Researcher: The binder, an antibody Fv, covers a patch of strands and adjoining loops on molybdopterin converting factor subunit 1 from Pseudomonadota.

The target is: MARILYFSTLVDKVGCSSEEVALPESVTDVRALLAWLRARGGNWENALREDAVRVTVNRQFAEAGTAVNDKMEIAIVPARPG

The starting design is: VH: EVQLVESGGGLIQPGGSLRLSCAASGFTFSSYDMSWVRQAPGKGLEWVSVILTSGYTDYADSVKGRFTISRDNSKNTLYLQMSSLRAEDTAVYYCARDKMYEFDYWGQGTMVTVSS VL: DIQMTQSPFTLSASVGDRVTITCRASQSIIDFLNWYQQKPGKAPKLLIYAADTLYSGVPSRFSGSESGTDFTLTISSLQPEDFATYYCQQGYNGIYTFGQGTKVEIK

Predicted complex (target, then binder):
């Protein structure tokens, strides 16, 4: 199970501060992870746009192509405007 | 109630080795990241090492290669194996529960003195 | 590395005073800033997390604020139990850095 943490204003937008999930086989990088979370619809769709957030993998900031798996801690934080 | 109890501190000569333990209770230990934080006498706080629930570890540069953090979830115990100890490692060592990048519970600390 | 510059290093105050402690980050840390209280011979205690959110059980006389990379801890009316050393800490990128501490002493 991957552990996903949501920080700051994202908590209110998505309704939780953390979750444990089994990642689908198709979710192999940060870009795919964000797309998979956005597919839940509603507030997830706008809150987790690639330009609205930054992502860490095991506490290191990651790029869209950075690999993810079920053994990782993943944090999603709001990106600052500008 | 959450409790963290460190043990294993003491007086050791430079170059020596020592293993610290932290017994955890009152929470699901395997669900939390854990850190060691130290404080030299009369000085401020310095983060030492973290171990994530996944087993991923990281270390401050000052201890990298000399200290090893580990955990045994079946015993609710966090460890710090220290080797090649130096005088500057002299400190109280705290174990701390890492909740979303903040240390919400701390043990009482165990004193390590490195002195010839 | 992100450096945390805390000021003042020591302040003297009387019970009832408004006390302000400042912490500056060397770069943006968003709201990944925590405050701890430490009394002599004791472990630190979490007061505030996410820059301005009081930890459970912390009295409302404590508050936190931020402006850019400047963070402030305020005690609105100092009580006898508040004489302690205070530390800020950042956790923005998983490398934890503490400020040097501010000792609040009896005037």
């Amino acid at each position: 199970m991957a552990r996903i943490l949501y920080f700051s204003t994202l908590v209110d937008k998505v309704g939780c501060s953390s979750e444990e999930v089994a990642l689908p086989e198709s979710v192999t990088d940060v870009r795919a992870l964000l797309a998979w979370l956005r597919a839940r619809g509603g507030n997830w769709e706008n809150a987790l746009r690639e330009d609205a957030v930054r992502v860490t993998v095991n506490r290191q900031f990651a790029e869209a192509g950075t690999a993810v798996n079920d053994k990782m801690e993943i944090a999603i934080v709001p990106a600052r405007p500008g | 109630e959450v409790q963290l109890v460190e043990s294993g501190g003491g007086l050791i000569q430079p170059g020596g080795s020592l293993r610290l333990s932290c017994a955890a209770s009152g929470f699901t230990f395997s669900s939390y990241d854990m850190s060691w934080v130290r404080q030299a006498p009369g000085k401020g706080l310095e983060w030492v090492s973290v171990i994530l629930t996944s087993g991923y570890t990281d270390y401050a540069d000052s201890v990298k290669g000399r200290f090893t953090i580990s955990r045994d979830n079946s015993k609710n115990t966090l460890y710090l194996q220290m080797s090649s100890l130096r005088a500057e490692d002299t400190a109280v060592y705290y174990c701390a529960r890492d909740k979303m990048y903040e240390f919400d519970y701390w043990g009482q600390g165990t004193m390590v003195t490195v002195s010839s | 590395d992100i450096q945390m510059t805390q000021s003042p290093f020591t302040l003297s105050a009387s019970v009832g005073d408004r006390v302000t402690i400042t912490c500056r980050a060397s770069q943006s840390i968003i709201d990944f800033l925590n405050w701890y209280q430490q009394k002599p011979g004791k472990a630190p205690k979490l007061l505030i997390y996410a820059a301005d959110t009081l930890y459970s059980g912390v009295p409302s006389r404590f508050s936190g604020s931020e402006s850019g990379t400047d963070f402030t801890l305020t005690i609105s009316s100092l009580q006898p139990e508040d004489f302690a050393t205070y530390y800020c800490q950042q956790g923005y990128n998983g490398i934890y850095t503490f400020g040097q501490g501010t000792k609040v002493e009896i005037k």

What does that patch offer?

Modeller: Hydrophobic side chains such as Phe7, Phe61 and Val77, alongside arginines. Arg59 meets heavy Asp33, heavy Asp98 and light Tyr96, among others. Binder residues are labelled heavy or light and numbered sequentially along each chain; unlabelled residues are the target's. Every structure and every gain, loss or tie here is computed, not measured.

Researcher: Light Ile29 has no steady contact, and light Asp31 hydrogen-bonds to Ser8. Is light p.Ile29Asp + p.Asp31Trp likely to strengthen binding?

Modeller: Yes, likely, and this variant becomes the template, our running best. Light Trp31 lies against Val77 and Arg80 and hydrogen-bonds to the Pro78 backbone, while light Asp29 finds no partner. The larger ring plausibly buries more surface, though contacts shift elsewhere too.

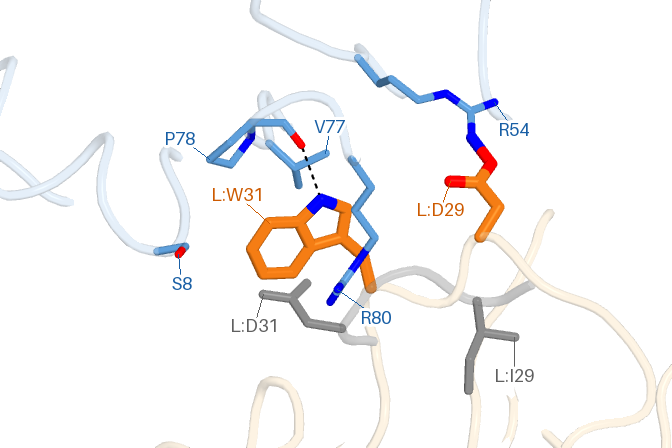
Light p.Ile29Asp + p.Asp31Trp near Ser8, Arg54, Val77, Pro78 and Arg80, with old side chains gray, new ones orange and target residues blue. Only one of the repeated predictions is pictured each time, with dashes for its possible hydrogen bonds; the text counts only contacts that most of the models share.

Researcher: Heavy Thr53 grazes Arg3; light Asn93 contacts Gln60 and the Phe61 backbone. Is binding enhanced by heavy p.Thr53Asp + light p.Asn93Gly?

Modeller: No, it is predicted to be greatly diminished. Heavy Asp53 gains a salt bridge to Arg3, but light Gly93 keeps only a backbone hydrogen bond to Gln60. Losing the asparagine's contacts may outweigh the new charge pair.

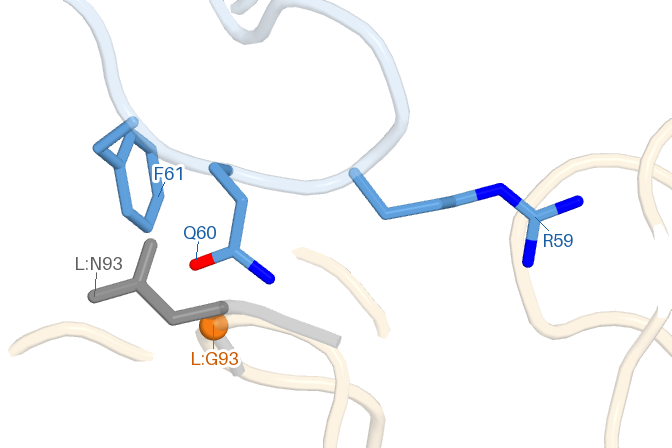
Light p.Asn93Gly with Arg59, Gln60 and Phe61.

Researcher: Heavy Ser54 brushes Lys71, and heavy Asp98 salt-bridges Arg59. Does heavy p.Ser54Leu + p.Asp98Thr weaken or strengthen the association?

Modeller: It weakens it sharply in the prediction, leaving no reliable pose. Threonine cannot supply the charge that pairs with Arg59, which is one possible cause.

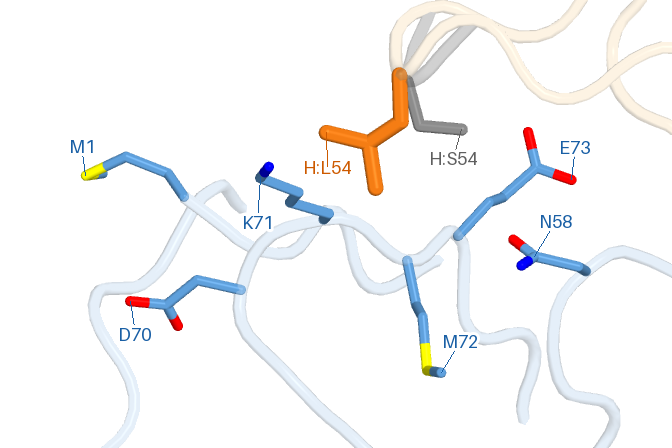
Heavy p.Ser54Leu, overlaid on the template's pose, near Asn58, Lys71 and Glu73.

Researcher: Heavy Tyr101 rests on Arg59 and hydrogen-bonds to its backbone; light Tyr96 also hydrogen-bonds to Arg59. With heavy p.Tyr101Glu + light p.Tyr96Leu, is binding tightened or loosened?

Modeller: Much loosened, by the look of the model, which cannot place the binder with confidence. Arg59 may need aromatic neighbours more than another acid.

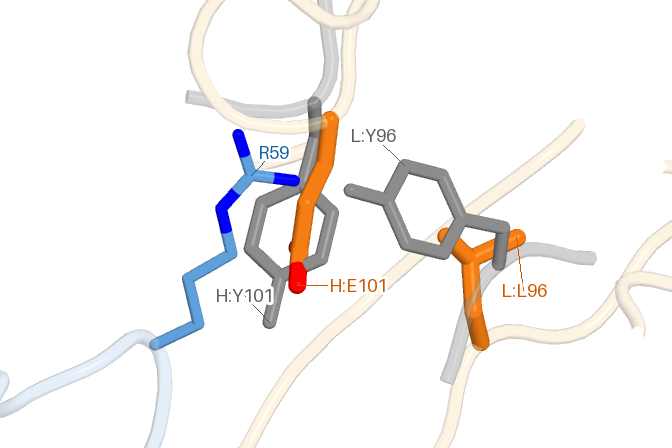
Heavy p.Tyr101Glu + light p.Tyr96Leu around Arg59.

Researcher: Heavy Leu52 lies against Asn58 and Arg59, and light Phe32 against Phe7, Phe61 and Val77. Is heavy p.Leu52Glu + light p.Phe32Leu likely to strengthen binding?

Modeller: No, it probably weakens it greatly. The pose is uncertain, but adding charge at one nonpolar contact and removing a ring from another could both spoil the fit.

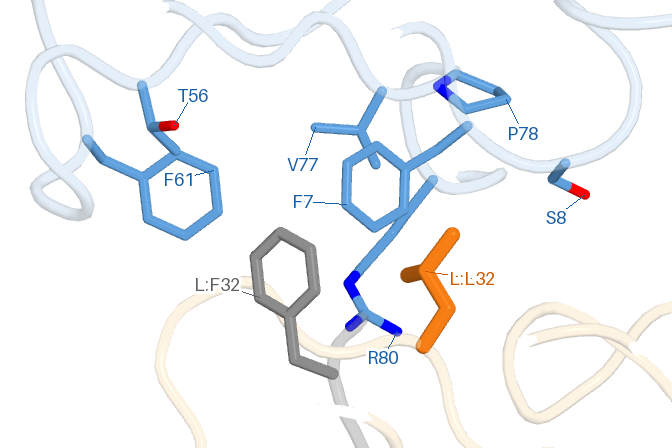
Light p.Phe32Leu near Phe7, Phe61 and Val77.

Researcher: Heavy Asp33 bridges Arg3 and Arg59, close to Glu73; light Ile30 has no steady partner. Does heavy p.Asp33Glu + light p.Ile30Asp enhance binding?

Modeller: No, computed binding is much diminished. Heavy Glu33 keeps the salt bridges, light Asp30 stays unengaged, and light Asn93 loses its backbone bond to Gln60. That hardly explains so large a drop.

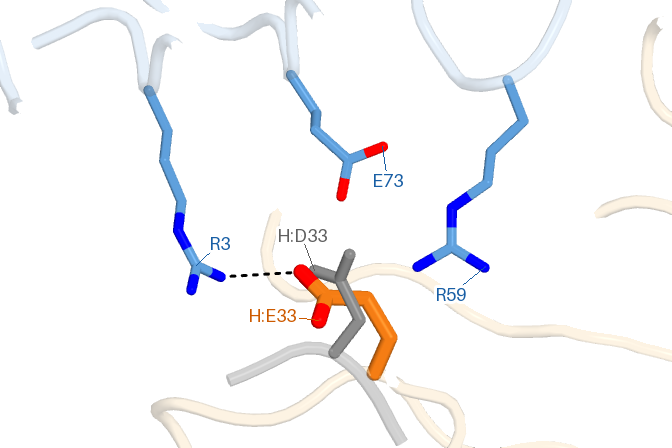
Heavy p.Asp33Glu with Arg3, Arg59 and Glu73.

Researcher: Back to heavy Ser54 by Lys71 and heavy Asp98 on Arg59. Does heavy p.Ser54Arg + p.Asp98Glu weaken or strengthen the association?

Modeller: It is predicted to weaken it severely, with no dependable pose. Arginine may be repelled by Lys71, or the longer acid may fit poorly beside Arg59.

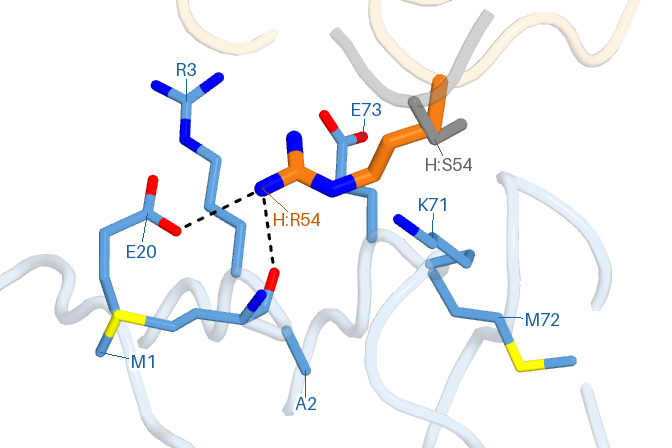
Heavy p.Ser54Arg near Arg3, Glu20, Lys71 and Glu73.

Researcher: Light Asp29 has no steady contact, while light Phe32 sits on the hydrophobic patch. With light p.Asp29Leu + p.Phe32Gly, is binding tightened or loosened?

Modeller: Greatly loosened, the prediction suggests, and no clear pose emerges. Glycine would presumably leave a gap against Phe7, Phe61 and Val77.

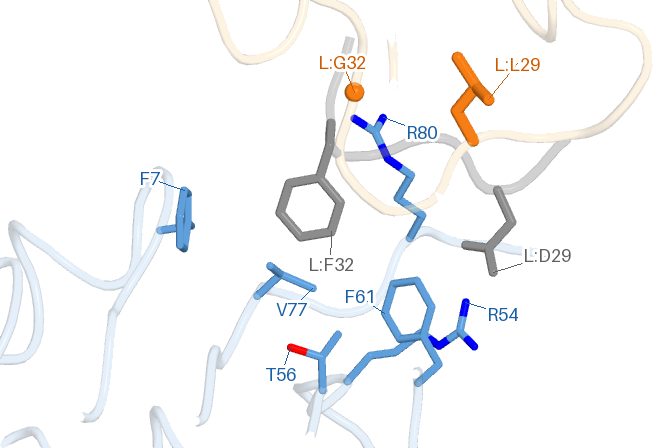
Light p.Asp29Leu + p.Phe32Gly, overlaid on the template's pose, near Phe7, Arg54, Phe61 and Val77.

Researcher: Heavy Leu52 touches Asn58 and Arg59, and heavy Thr53 just reaches Arg3. Is heavy p.Leu52Arg + p.Thr53Phe likely to strengthen binding?

Modeller: No, it probably weakens it a great deal. The placement is unreliable, but extra bulk and a positive charge may suit these arginines badly.

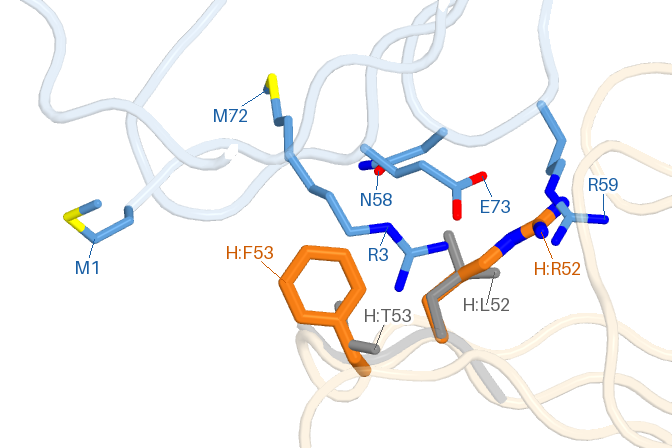
Heavy p.Leu52Arg + p.Thr53Phe, overlaid on the template's pose, near Arg3, Asn58 and Arg59.

Researcher: Heavy Tyr101 leans on Arg59, and light Gly91 makes no steady contact. Is binding enhanced by heavy p.Tyr101Trp + light p.Gly91Leu?

Modeller: Yes, enhanced in the model, so this is the new template. Heavy Trp101 covers Leu5, Phe7, Thr56, Arg59 and Ala75 and hydrogen-bonds to Glu73, while light Leu91 settles against Arg59. Together they seem to fill spare room, and the indole NH suits the neighbouring acid.

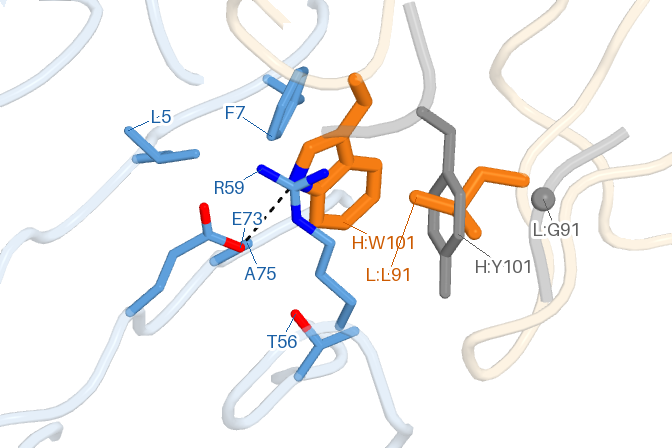
Heavy p.Tyr101Trp + light p.Gly91Leu with Leu5, Phe7, Thr56, Arg59, Glu73 and Ala75.

Researcher: Heavy Met100 now touches Leu5 and Ser17; light Ile30 remains unengaged. Does heavy p.Met100Lys + light p.Ile30Ser weaken or strengthen the association?

Modeller: It is predicted to strengthen it, and both substitutions join the template. Heavy Lys100 lies along Leu5 and Phe7 and hydrogen-bonds to the Tyr6 and Ser17 backbone, so it apparently offers both a greasy stem and a polar tip. Light Ser30 has no steady contact, but light Trp31 and light Phe32 now meet Phe7.

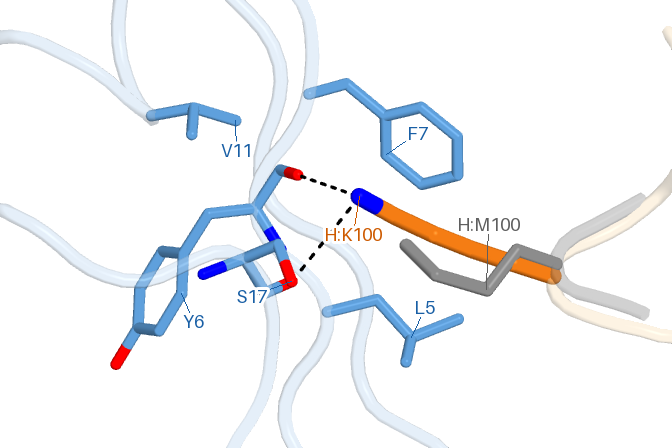
Heavy p.Met100Lys with Leu5, Tyr6, Phe7 and Ser17.

Researcher: Heavy Thr53 still skims Arg3, and heavy Asp98 pairs with Arg59. With heavy p.Thr53Ile + p.Asp98Asn, is binding tightened or loosened?

Modeller: Loosened, by the look of the prediction. Heavy Ile53 rests against Arg3, but heavy Asn98 scarcely reaches Arg59. Asparagine keeps aspartate's shape without its charge, so the lost salt bridge is a plausible cause.

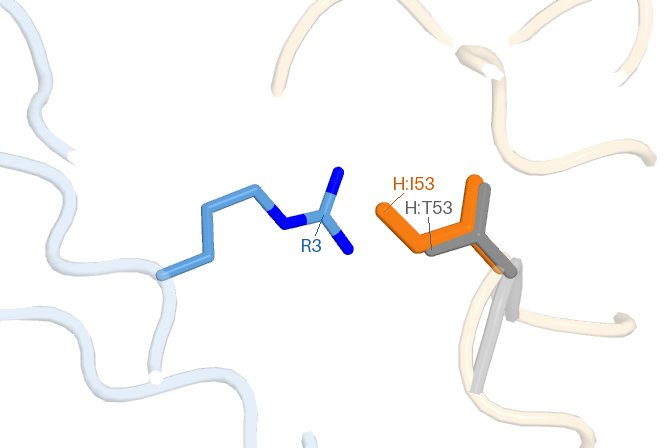
Heavy p.Thr53Ile beside Arg3.

Researcher: Heavy Asp33 holds Arg3 and Arg59; heavy Lys100 contacts Leu5, Phe7 and the nearby backbone. Is heavy p.Asp33Arg + p.Lys100Phe likely to strengthen binding?

Modeller: No, it probably weakens it drastically, and no trustworthy pose results. The charge reversal would set arginine against arginines, and phenylalanine cannot replace lysine's hydrogen bonds.

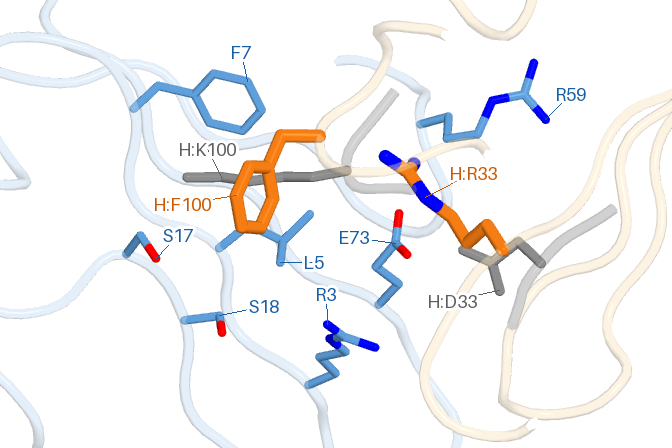
Heavy p.Asp33Arg + p.Lys100Phe near Arg3, Leu5, Phe7, Ser17 and Arg59.

Researcher: Take heavy Thr53 at the edge of Arg3, and heavy Lys100 with those backbone bonds. Is binding enhanced by heavy p.Thr53Val + p.Lys100Met?

Modeller: No, predicted binding is diminished. Heavy Val53 still only grazes Arg3. Heavy Met100 touches Leu5, Phe7 and Ser17 without hydrogen bonds, and heavy Tyr56 loses its bond to Gln60. This supports a role for the lysine's amine without isolating it.

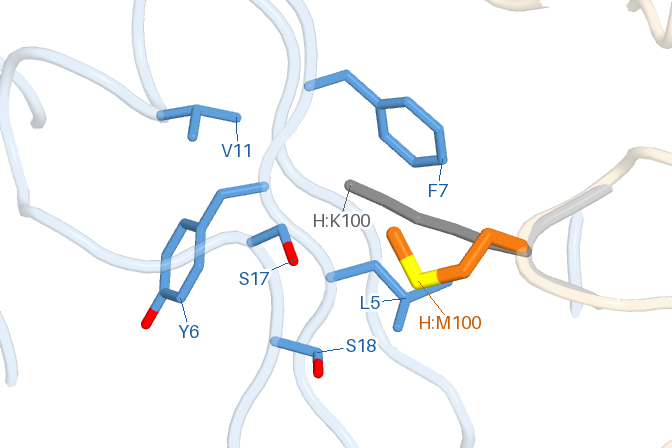
Heavy p.Lys100Met with Leu5, Tyr6, Phe7 and Ser17.

Researcher: In this template light Asp29 salt-bridges Arg54, and light Tyr96 hydrogen-bonds to Arg59. Does light p.Asp29Ser + p.Tyr96Ser weaken or strengthen the association?

Modeller: It weakens it, according to the model. Neither serine keeps a steady contact, presumably because both are too short to reach the arginines.

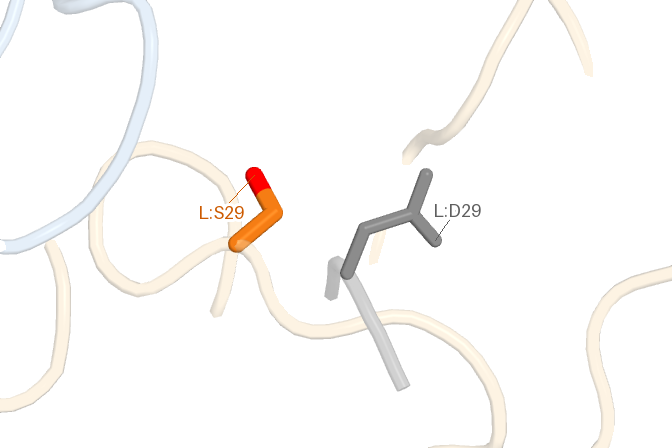
Light p.Asp29Ser, with the template overlaid on the new pose and no target residue near enough to draw.

Researcher: Light Leu91 rests on Arg59, and light Tyr96 hydrogen-bonds to it. With light p.Leu91Glu + p.Tyr96Arg, is binding tightened or loosened?

Modeller: Greatly loosened, it appears from the prediction. Light Glu91 gains a salt bridge to Arg59, but light Arg96 puts a positive charge beside it. Repulsion and the lost tyrosine may outweigh the gain.

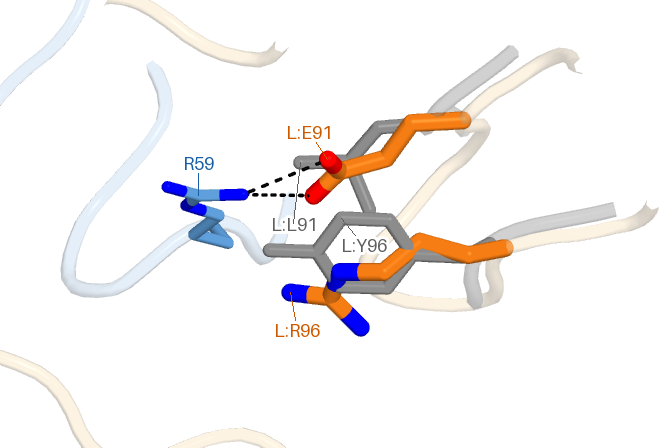
Light p.Leu91Glu + p.Tyr96Arg around Arg59.

Researcher: Heavy Thr53 is marginal at Arg3, and light Phe32 sits against Phe7. Is heavy p.Thr53Ser + light p.Phe32Tyr likely to strengthen binding?

Modeller: No, it probably weakens it. Both new residues keep those contacts, though heavy Trp101 loses Leu5. The contacts give no clear reason.

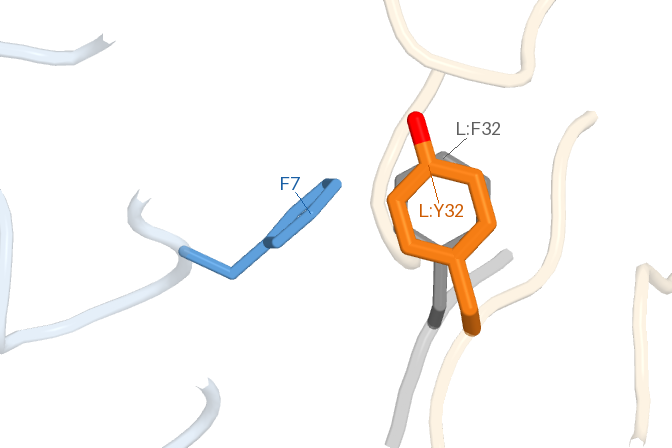
Light p.Phe32Tyr against Phe7.

Researcher: Heavy Leu52 touches Arg59, and light Tyr92 lies on Phe61. Is binding enhanced by heavy p.Leu52Met + light p.Tyr92Asp?

Modeller: No, it is expected to be greatly diminished. Heavy Met52 reaches Asn58, Arg59 and Glu73, but light Asp92 hardly meets Phe61. A small acid is probably a poor replacement for a ring there.

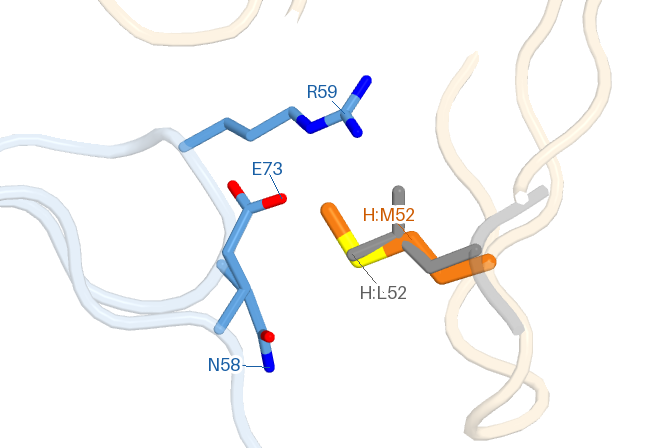
Heavy p.Leu52Met with Asn58, Arg59 and Glu73.

Researcher: Which design comes out best overall?

Modeller: The template carrying heavy p.Met100Lys + p.Tyr101Trp and light p.Ile29Asp + p.Ile30Ser + p.Asp31Trp + p.Gly91Leu. It is predicted to bind far better than the start, with a confidently modelled interface.

Its sequence is: VH: EVQLVESGGGLIQPGGSLRLSCAASGFTFSSYDMSWVRQAPGKGLEWVSVILTSGYTDYADSVKGRFTISRDNSKNTLYLQMSSLRAEDTAVYYCARDKKWEFDYWGQGTMVTVSS VL: DIQMTQSPFTLSASVGDRVTITCRASQSDSWFLNWYQQKPGKAPKLLIYAADTLYSGVPSRFSGSESGTDFTLTISSLQPEDFATYYCQQLYNGIYTFGQGTKVEIK

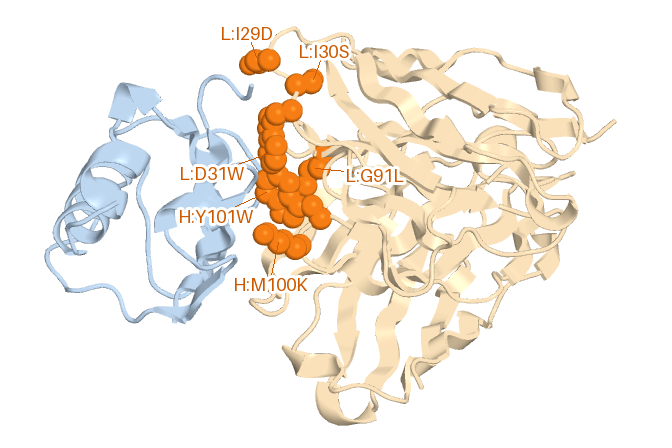
The whole final complex, target pale blue and binder pale orange, with side chains that differ from the start as orange spheres.

Researcher: What does this target want from a binder?

Modeller: Substitutions came in pairs, so individual roles are inferred. The predictions favor enclosing Arg59 with aspartates at heavy 33 and 98, leucines at heavy 52 and light 91, and a hydrogen-bonding tyrosine at light 96. They favor broad rings over the hydrophobic surface: tryptophan at heavy 101, and light Trp31 and light Phe32 by Phe7. Light Tyr92 and light Asn93 serve Phe61, heavy Lys100 reaches the Tyr6 and Ser17 backbone, and light Asp29 can pair with Arg54.

They argue against placing positive charge beside Arg59, neutralizing or lengthening the aspartates around it, shrinking the aromatic side chains, or trading an established contact for a new salt bridge.